# Side-chain replacements in a minibinder against 2-iminobutanoate/2-iminopropanoate deaminase

The target is 2-iminobutanoate/2-iminopropanoate deaminase from Alphaproteobacteria.

Target sequence: MIKRIEKTKIMHRVVEHSGVVYLGGVIADEVNGTSMRAQVTEVCGKIEKLLSDAGSDKSKLLSATVFITDMSQKAELNDVWTSWLPAEDLPCRATIGVSDLGQNVLIEIVVTAAA

Starting binder sequence: GDAEVDALVAEFERRARARGKRPTPFEVHVLRRVHELIAADPEFAASTEGPPVIVEVDGDDDLIPIPPGSSLDEVVEAFAAYLERRR

Predicted structure:
Amino acid sequence: MIKRIEKTKIMHRVVEHSGVVYLGGVIADEVNGTSMRAQVTEVCGKIEKLLSDAGSDKSKLLSATVFITDMSQKAELNDVWTSWLPAEDLPCRATIGVSDLGQNVLIEIVVTAAA
Amino acid sequence: GDAEVDALVAEFERRARARGKRPTPFEVHVLRRVHELIAADPEFAASTEGPPVIVEVDGDDDLIPIPPGSSLDEVVEAFAAYLERRR
Repeated sequence: MIKRIEKTKIMHRVVEHSGVVYLGGVIADEVNGTSMRAQVTEVCGKIEKLLSDAGSDKSKLLSATVFITDMSQKAELNDVWTSWLPAEDLPCRATIGVSDLGQNVLIEIVVTAAA
Repeated sequence: GDAEVDALVAEFERRARARGKRPTPFEVHVLRRVHELIAADPEFAASTEGPPVIVEVDGDDDLIPIPPGSSLDEVVEAFAAYLERRR
């Protein structure tokens, strides 16, 4: 069965099927004049909340696909990421440099987790 | 859409096999996301100049550059070549 949580006009933020939780892409709400470090910090917190709403948690992350607009800012991303997750809980991760994620948005993260 | 993505994945798996490799499910997932990114950006497909999409998998410094204007065939080949290089 497919479980769907937090409906928006164009998607559900969380979908669960066959023991896997899928999150939609997560961006920060506070993007005007904020740093990569600030946006990643907010994104990680939002992911944690969405996982909790699905009965999961960050220790169960399986994969992360990270989109950033400036690959030179990867060190800031990594600092927050590795402070947020213990080394033993790090998921598979890809970081993809793209030209645009929307006005002032520096990062978007799509994750999956075990239920 | 879905038939195109399925064909892309099948071709990636075939080229990986030809190189003695098996893509992980995550590597297949990353290919799907890159295809979606390119498909959603007609300016990228139409341009022969501009910055590539750069893909880093699992912190591997051996990056996968996808130049603007790359065909789906060229994208699959870039990922298959990456599999050959990773150890």

Nothing here rests on measurement: all structures and effects on binding are computed predictions.

1. Variant V53I. Predicted outcome: a gain of affinity over the starting design. Position 53 lies on the binder's first strand, where valine only grazes target Ile96 and Gly97. Isoleucine keeps the beta-branched shape that suits a strand and adds a little hydrophobic bulk, but it touches the same residues just as lightly, so the contacts don't explain the gain. This variant becomes the working design.

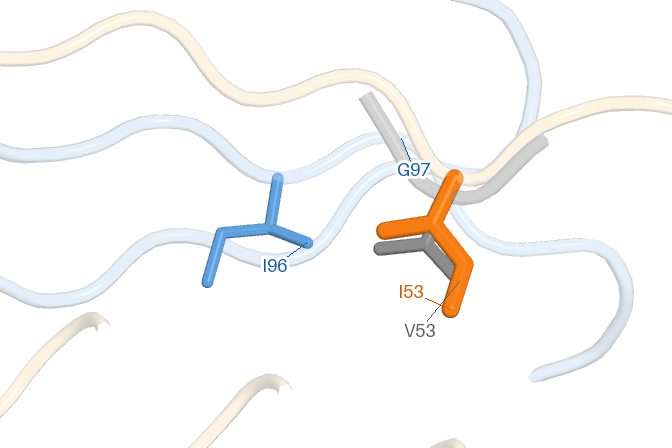
V53I beside target Ile96 and Gly97, with the old side chain in gray, the new one in orange and the target's residues in blue. Only one of the repeated predictions is pictured each time, with dashes for its possible hydrogen bonds; only those that persist from model to model count as bonds in the text.

2. V57F in the binder is expected to raise affinity for the target. Further along the same strand, Val57 hardly reaches target Arg93 and Ala94, whereas phenylalanine rests against Ala94. An alanine leaves room above it, which the ring plausibly fills. Nearby, binder Phe26 picks up target Ala64, and binder Asp58 trades its contact with target Cys92 and a hydrogen bond to the Arg93 backbone for packing and a salt bridge with Arg93. V57F joins V53I in the working design.

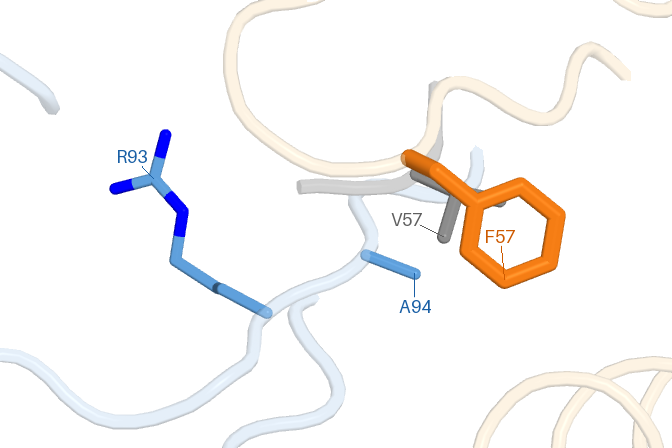
V57F with target Arg93 and Ala94.

3. E56R makes predicted binding much weaker. Binder Glu56, also on the first strand, pairs its backbone with that of target Thr95 while its carboxylate forms a salt bridge with target Lys74. Arginine preserves the backbone hydrogen bond but puts a positive charge beside the lysine. Turning attraction into repulsion is the likely cost, and Glu56 stays.

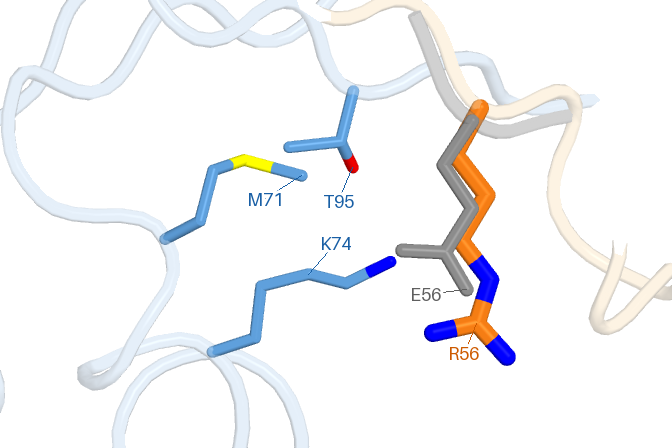
E56R with target Met71, Lys74 and Thr95.

4. When you put F57M into the binder, computed affinity falls sharply. Methionine is hydrophobic too, but it gives up the ring's packing on target Ala94 and only skims that residue and Arg93. A flexible chain seems a poor substitute for a flat, rigid ring at this strand position. The working design keeps Phe57.

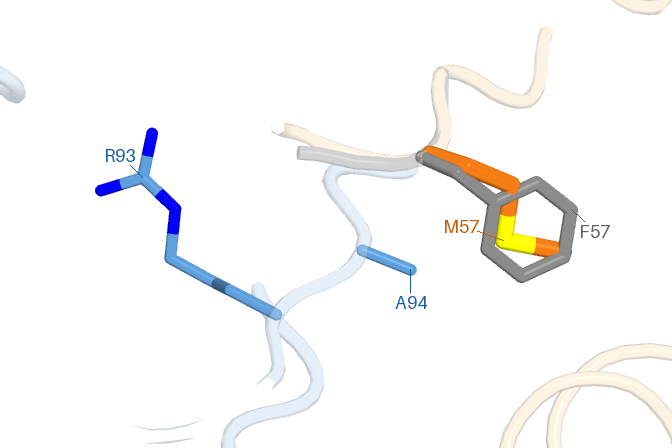
F57M next to target Arg93 and Ala94.

5. The short version for E56F: worse binding is predicted. The backbone bond to target Thr95 survives, and the ring lies against target Lys74 in place of the salt bridge. Binder Asp58 now pairs with that lysine and hydrogen-bonds to Thr95, while binder Val30 loses contact with target Ala94. The new interactions may be why the penalty is milder than with arginine, but the replacement is not kept.

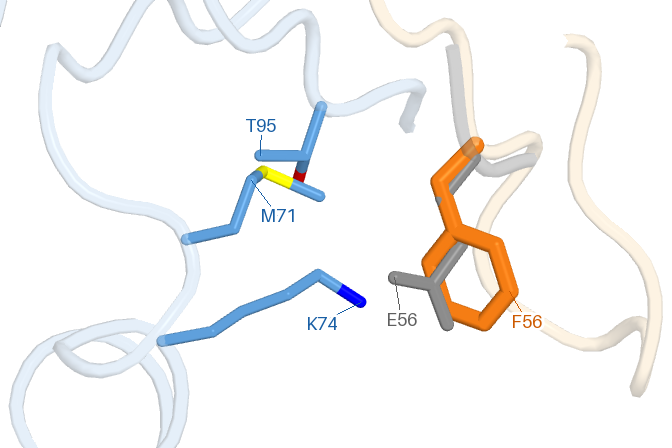
E56F among target Met71, Lys74 and Thr95.

6. Variant E56G. Predicted outcome: a large loss of affinity. Glycine still makes the backbone hydrogen bond to target Thr95, but it offers target Lys74 nothing, and its flexibility may loosen the strand. Arginine, phenylalanine and glycine all retain that backbone bond and all fall behind, which points to the glutamate side chain as the difference. Glu56 remains.

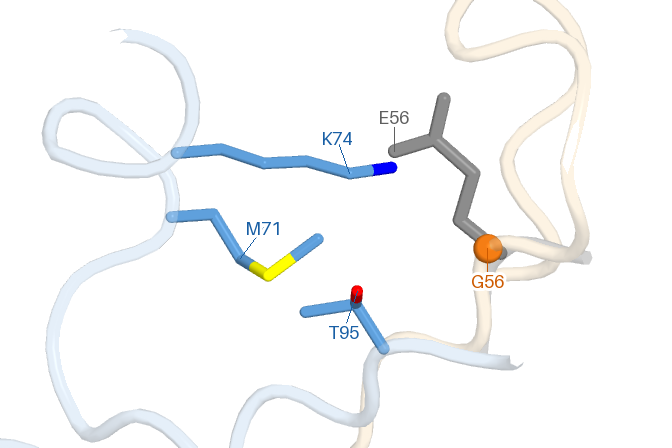
E56G near target Met71, Lys74 and Thr95.

7. F26L is expected to lower affinity for the target substantially. From the binder's second helix, Phe26 covers a patch formed by target Ser63, Ala64, Cys92, Arg93 and Ala94. The smaller leucine no longer reaches Ser63 or Ala64. Along the same helix, His29 loses its hydrogen bond to target Thr65, and Val30 shifts from target Ala94 to Ile96. The ring probably both fills the patch and helps seat the helix, and it stays in the working design.

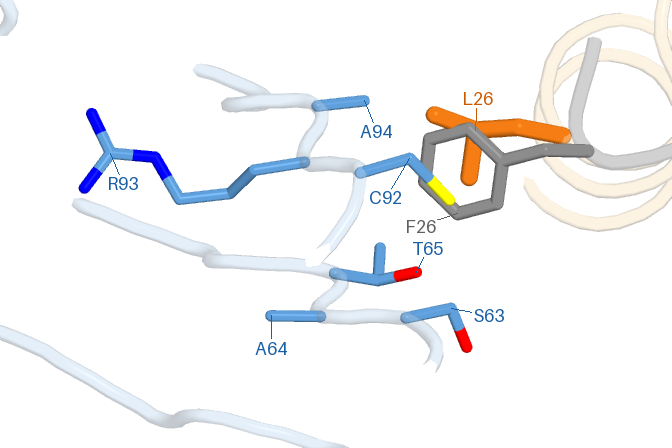
F26L with target Ser63, Ala64, Thr65, Cys92, Arg93 and Ala94.

8. F26Q makes modelled binding far weaker. Glutamine finds a hydrogen bond to the backbone of target Ala64, but its packing shrinks to Cys92 and Arg93, and binder Val30 again moves from target Ala94 to Ile96. An amide has to shed water to enter an interface, so the new bond probably cannot repay the lost aromatic surface. The variant is set aside.

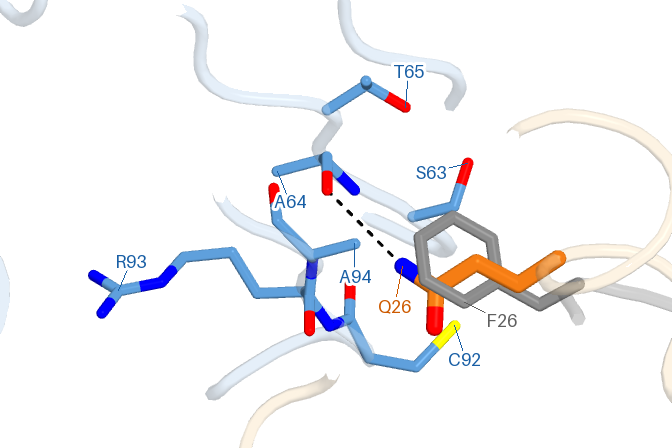
F26Q facing target Ser63 to Thr65 and Cys92 to Ala94.

9. When you put F26P into the binder, predicted affinity drops steeply. The binder cannot be placed reliably on the target, so there are no new contacts to interpret. Proline removes the ring that spanned the patch around target Ala64 and Cys92, and it also constrains the helix backbone and lacks an amide hydrogen. Any of these could contribute. Phe26 is retained.

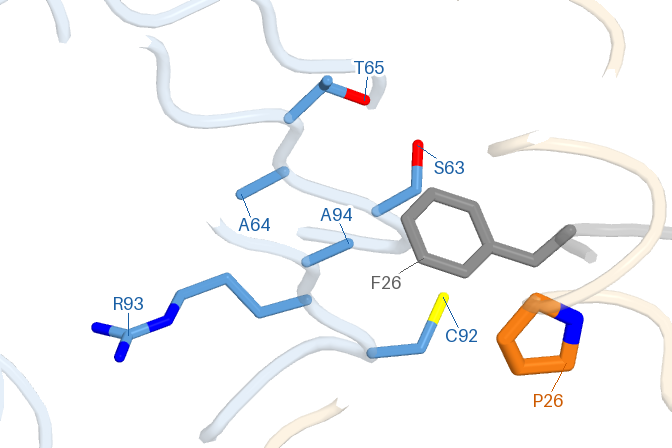
F26P shown with the target's Ser63 to Thr65 and Cys92 to Ala94 segments.

10. The short version for F26D: expect much worse binding. Again, no trustworthy arrangement of the complex emerges. Aspartate is short and charged, so it would presumably cover little of phenylalanine's footprint and be costly to bury, even with target Arg93 nearby. The working design is unchanged.

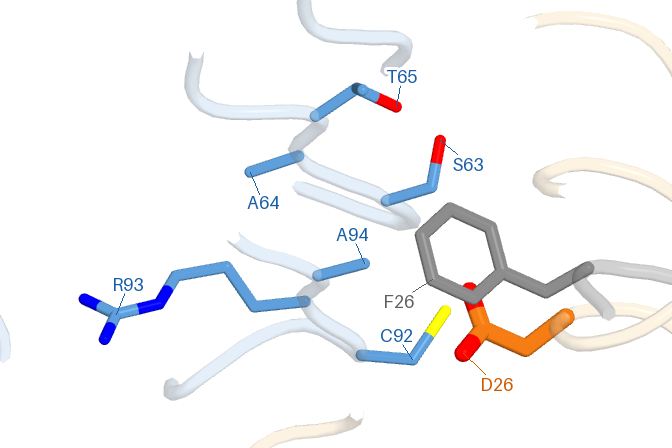
F26D with target Ser63, Ala64, Thr65, Cys92, Arg93 and Ala94.

11. Variant D58Q. Predicted outcome: about the same affinity. Binder Asp58, in the loop after the first strand, holds target Arg93 through a backbone hydrogen bond, packing and a salt bridge. Glutamine merely brushes that arginine, and binder His29 loses its bond to target Thr65. Meanwhile binder Asp61 gains a salt bridge with target Lys74. That may offset the losses, or the contacts of this loop may simply count for little. With no advantage to the replacement, Asp58 stays.

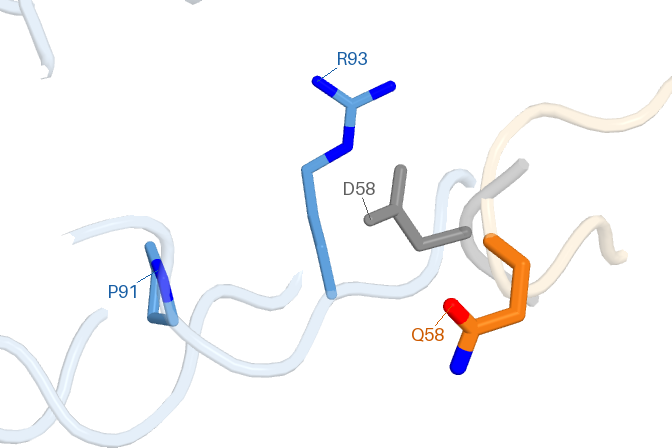
D58Q beside target Pro91 and Arg93.

12. F57W in the binder is expected to lower affinity by a wide margin. Tryptophan sits against target Ala94 just as phenylalanine does. Binder Val30 loses its own contact with Ala94, although binder Glu56 gains packing on target Met71 and binder Asp58 gains a salt bridge with target Lys74. The contacts don't account for so large a drop; the bigger ring may be hard to accommodate. Phe57 is kept.

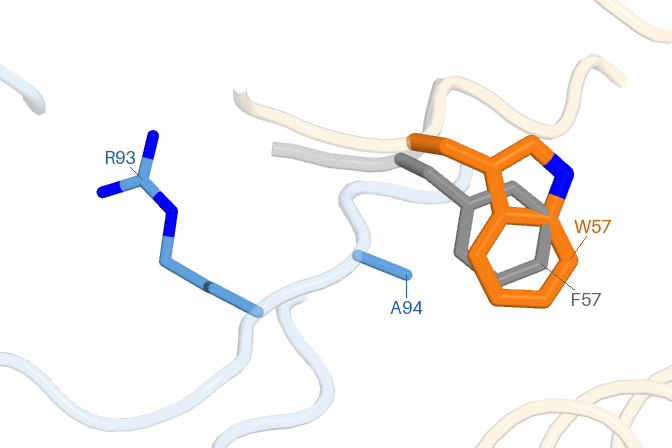
F57W with target Arg93 and Ala94.

13. F26W makes predicted binding weaker. Tryptophan covers the same target residues as phenylalanine, which may be why it costs less than the other replacements here. Elsewhere, though, binder His29 loses its bond to target Thr65, and binder Val55 and Phe57 lose their packing on target Ile96 and Ala94, respectively. This suggests that the extra bulk fits at the expense of its neighbours. The working design holds on to Phe26.

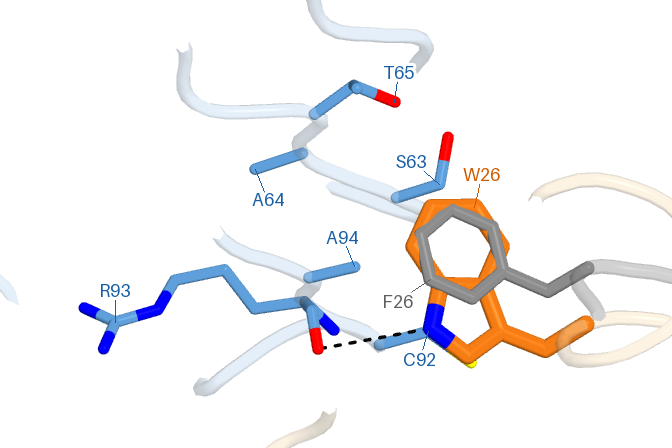
F26W alongside target Ser63 to Thr65 and Cys92 to Ala94.

14. When you put R33T into the binder, computed affinity rises. Arg33, on the second helix, makes only glancing contact with target Phe67, whereas threonine settles against the ring. A compact, uncharged side chain with a methyl group plausibly suits this aromatic surface better than a long, mobile one. Binder Asp58 also gains a salt bridge with target Lys74, along with packing on target Ala94 and a hydrogen bond to its backbone, so part of the benefit may be indirect. The working design now carries R33T, V53I and V57F.

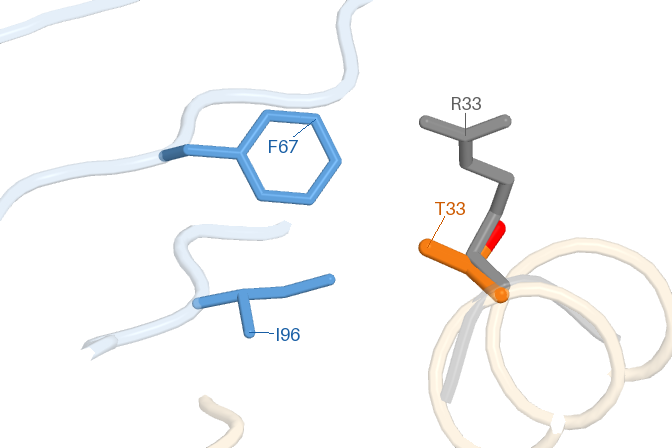
R33T near target Phe67 and Ile96.

15. The short version for T33M: much worse binding is predicted. Methionine keeps threonine's contact with target Phe67 and extends to target Thr65, while the hydrogen bond from binder His29 to Thr65 disappears. The longer chain may intrude on the histidine's space. That bond is also lost with D58Q at little net cost, so it may not be the whole explanation. Thr33 stays.

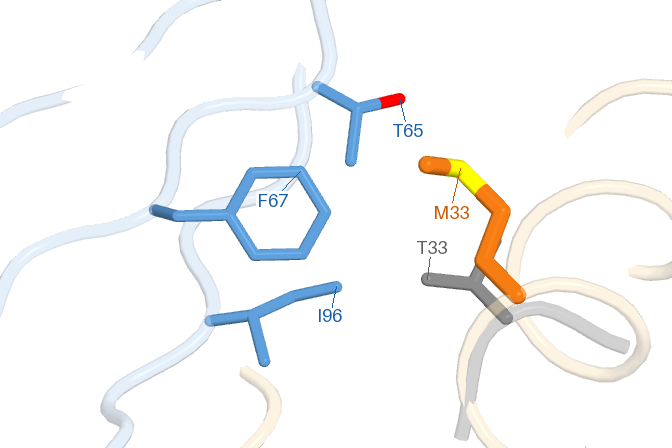
T33M with target Thr65, Phe67 and Ile96.

16. F57W, this time with Thr33 present, is expected to lower affinity greatly. Tryptophan again preserves the contact with target Ala94, and binder Glu56 again picks up target Met71. Now binder Asp58 loses its packing on Ala94 and its hydrogen bond to that residue's backbone. In both backgrounds another binder residue gives up Ala94, which is consistent with crowding by the larger ring. The replacement is not carried forward.

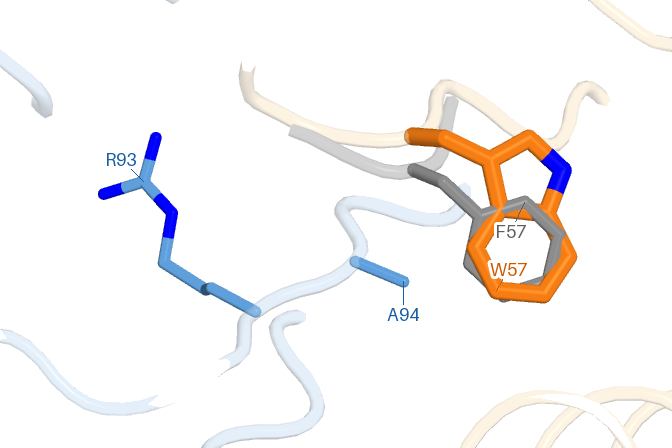
F57W in the Thr33 design, with target Arg93 and Ala94.

The best design overall combines R33T, V53I and V57F. It is predicted to bind far better than the starting design, and its interface is modelled with confidence.

Final binder sequence: GDAEVDALVAEFERRARARGKRPTPFEVHVLRTVHELIAADPEFAASTEGPPIIVEFDGDDDLIPIPPGSSLDEVVEAFAAYLERRR

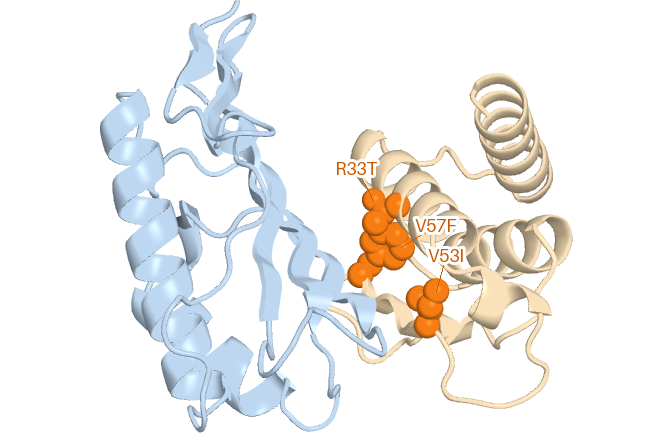
The whole final complex, with the target in pale blue, the binder in pale orange and the side chains that differ from the start as orange spheres.

So what does this target want from a binder? The predictions favor a strand that pairs with the target's backbone, next to a helix that covers the adjoining surface. Binder Ile54, Glu56 and Asp58 make backbone hydrogen bonds with target Gly97, Thr95 and Arg93, respectively. Along that strand, the preferred side chains are isoleucine at 53, glutamate at 56 to meet target Lys74, and phenylalanine at 57 over target Ala94. Binder Asp58 forms salt bridges with target Lys74 and Arg93 in the final design, although glutamine is tolerated there in the Arg33 background.

On the helix, the predictions favor phenylalanine at 26, against target Ser63 and Cys92 to Ala94, and a compact threonine at 33, against target Phe67. Binder His29 bonds to target Thr65, while binder Leu37, Ile54 and Val55 supply hydrophobic contact with target Phe67, Met71 and Ile96, respectively. None of these supporting positions is varied here, so their preferences remain open.

The predictions argue against removing or reversing the negative charge at 56, putting smaller, polar or proline side chains at 26, and using long, flexible ones at 33 or 57. Size appears to have an upper limit too: at both 26 and 57, tryptophan is predicted to bind less well than phenylalanine.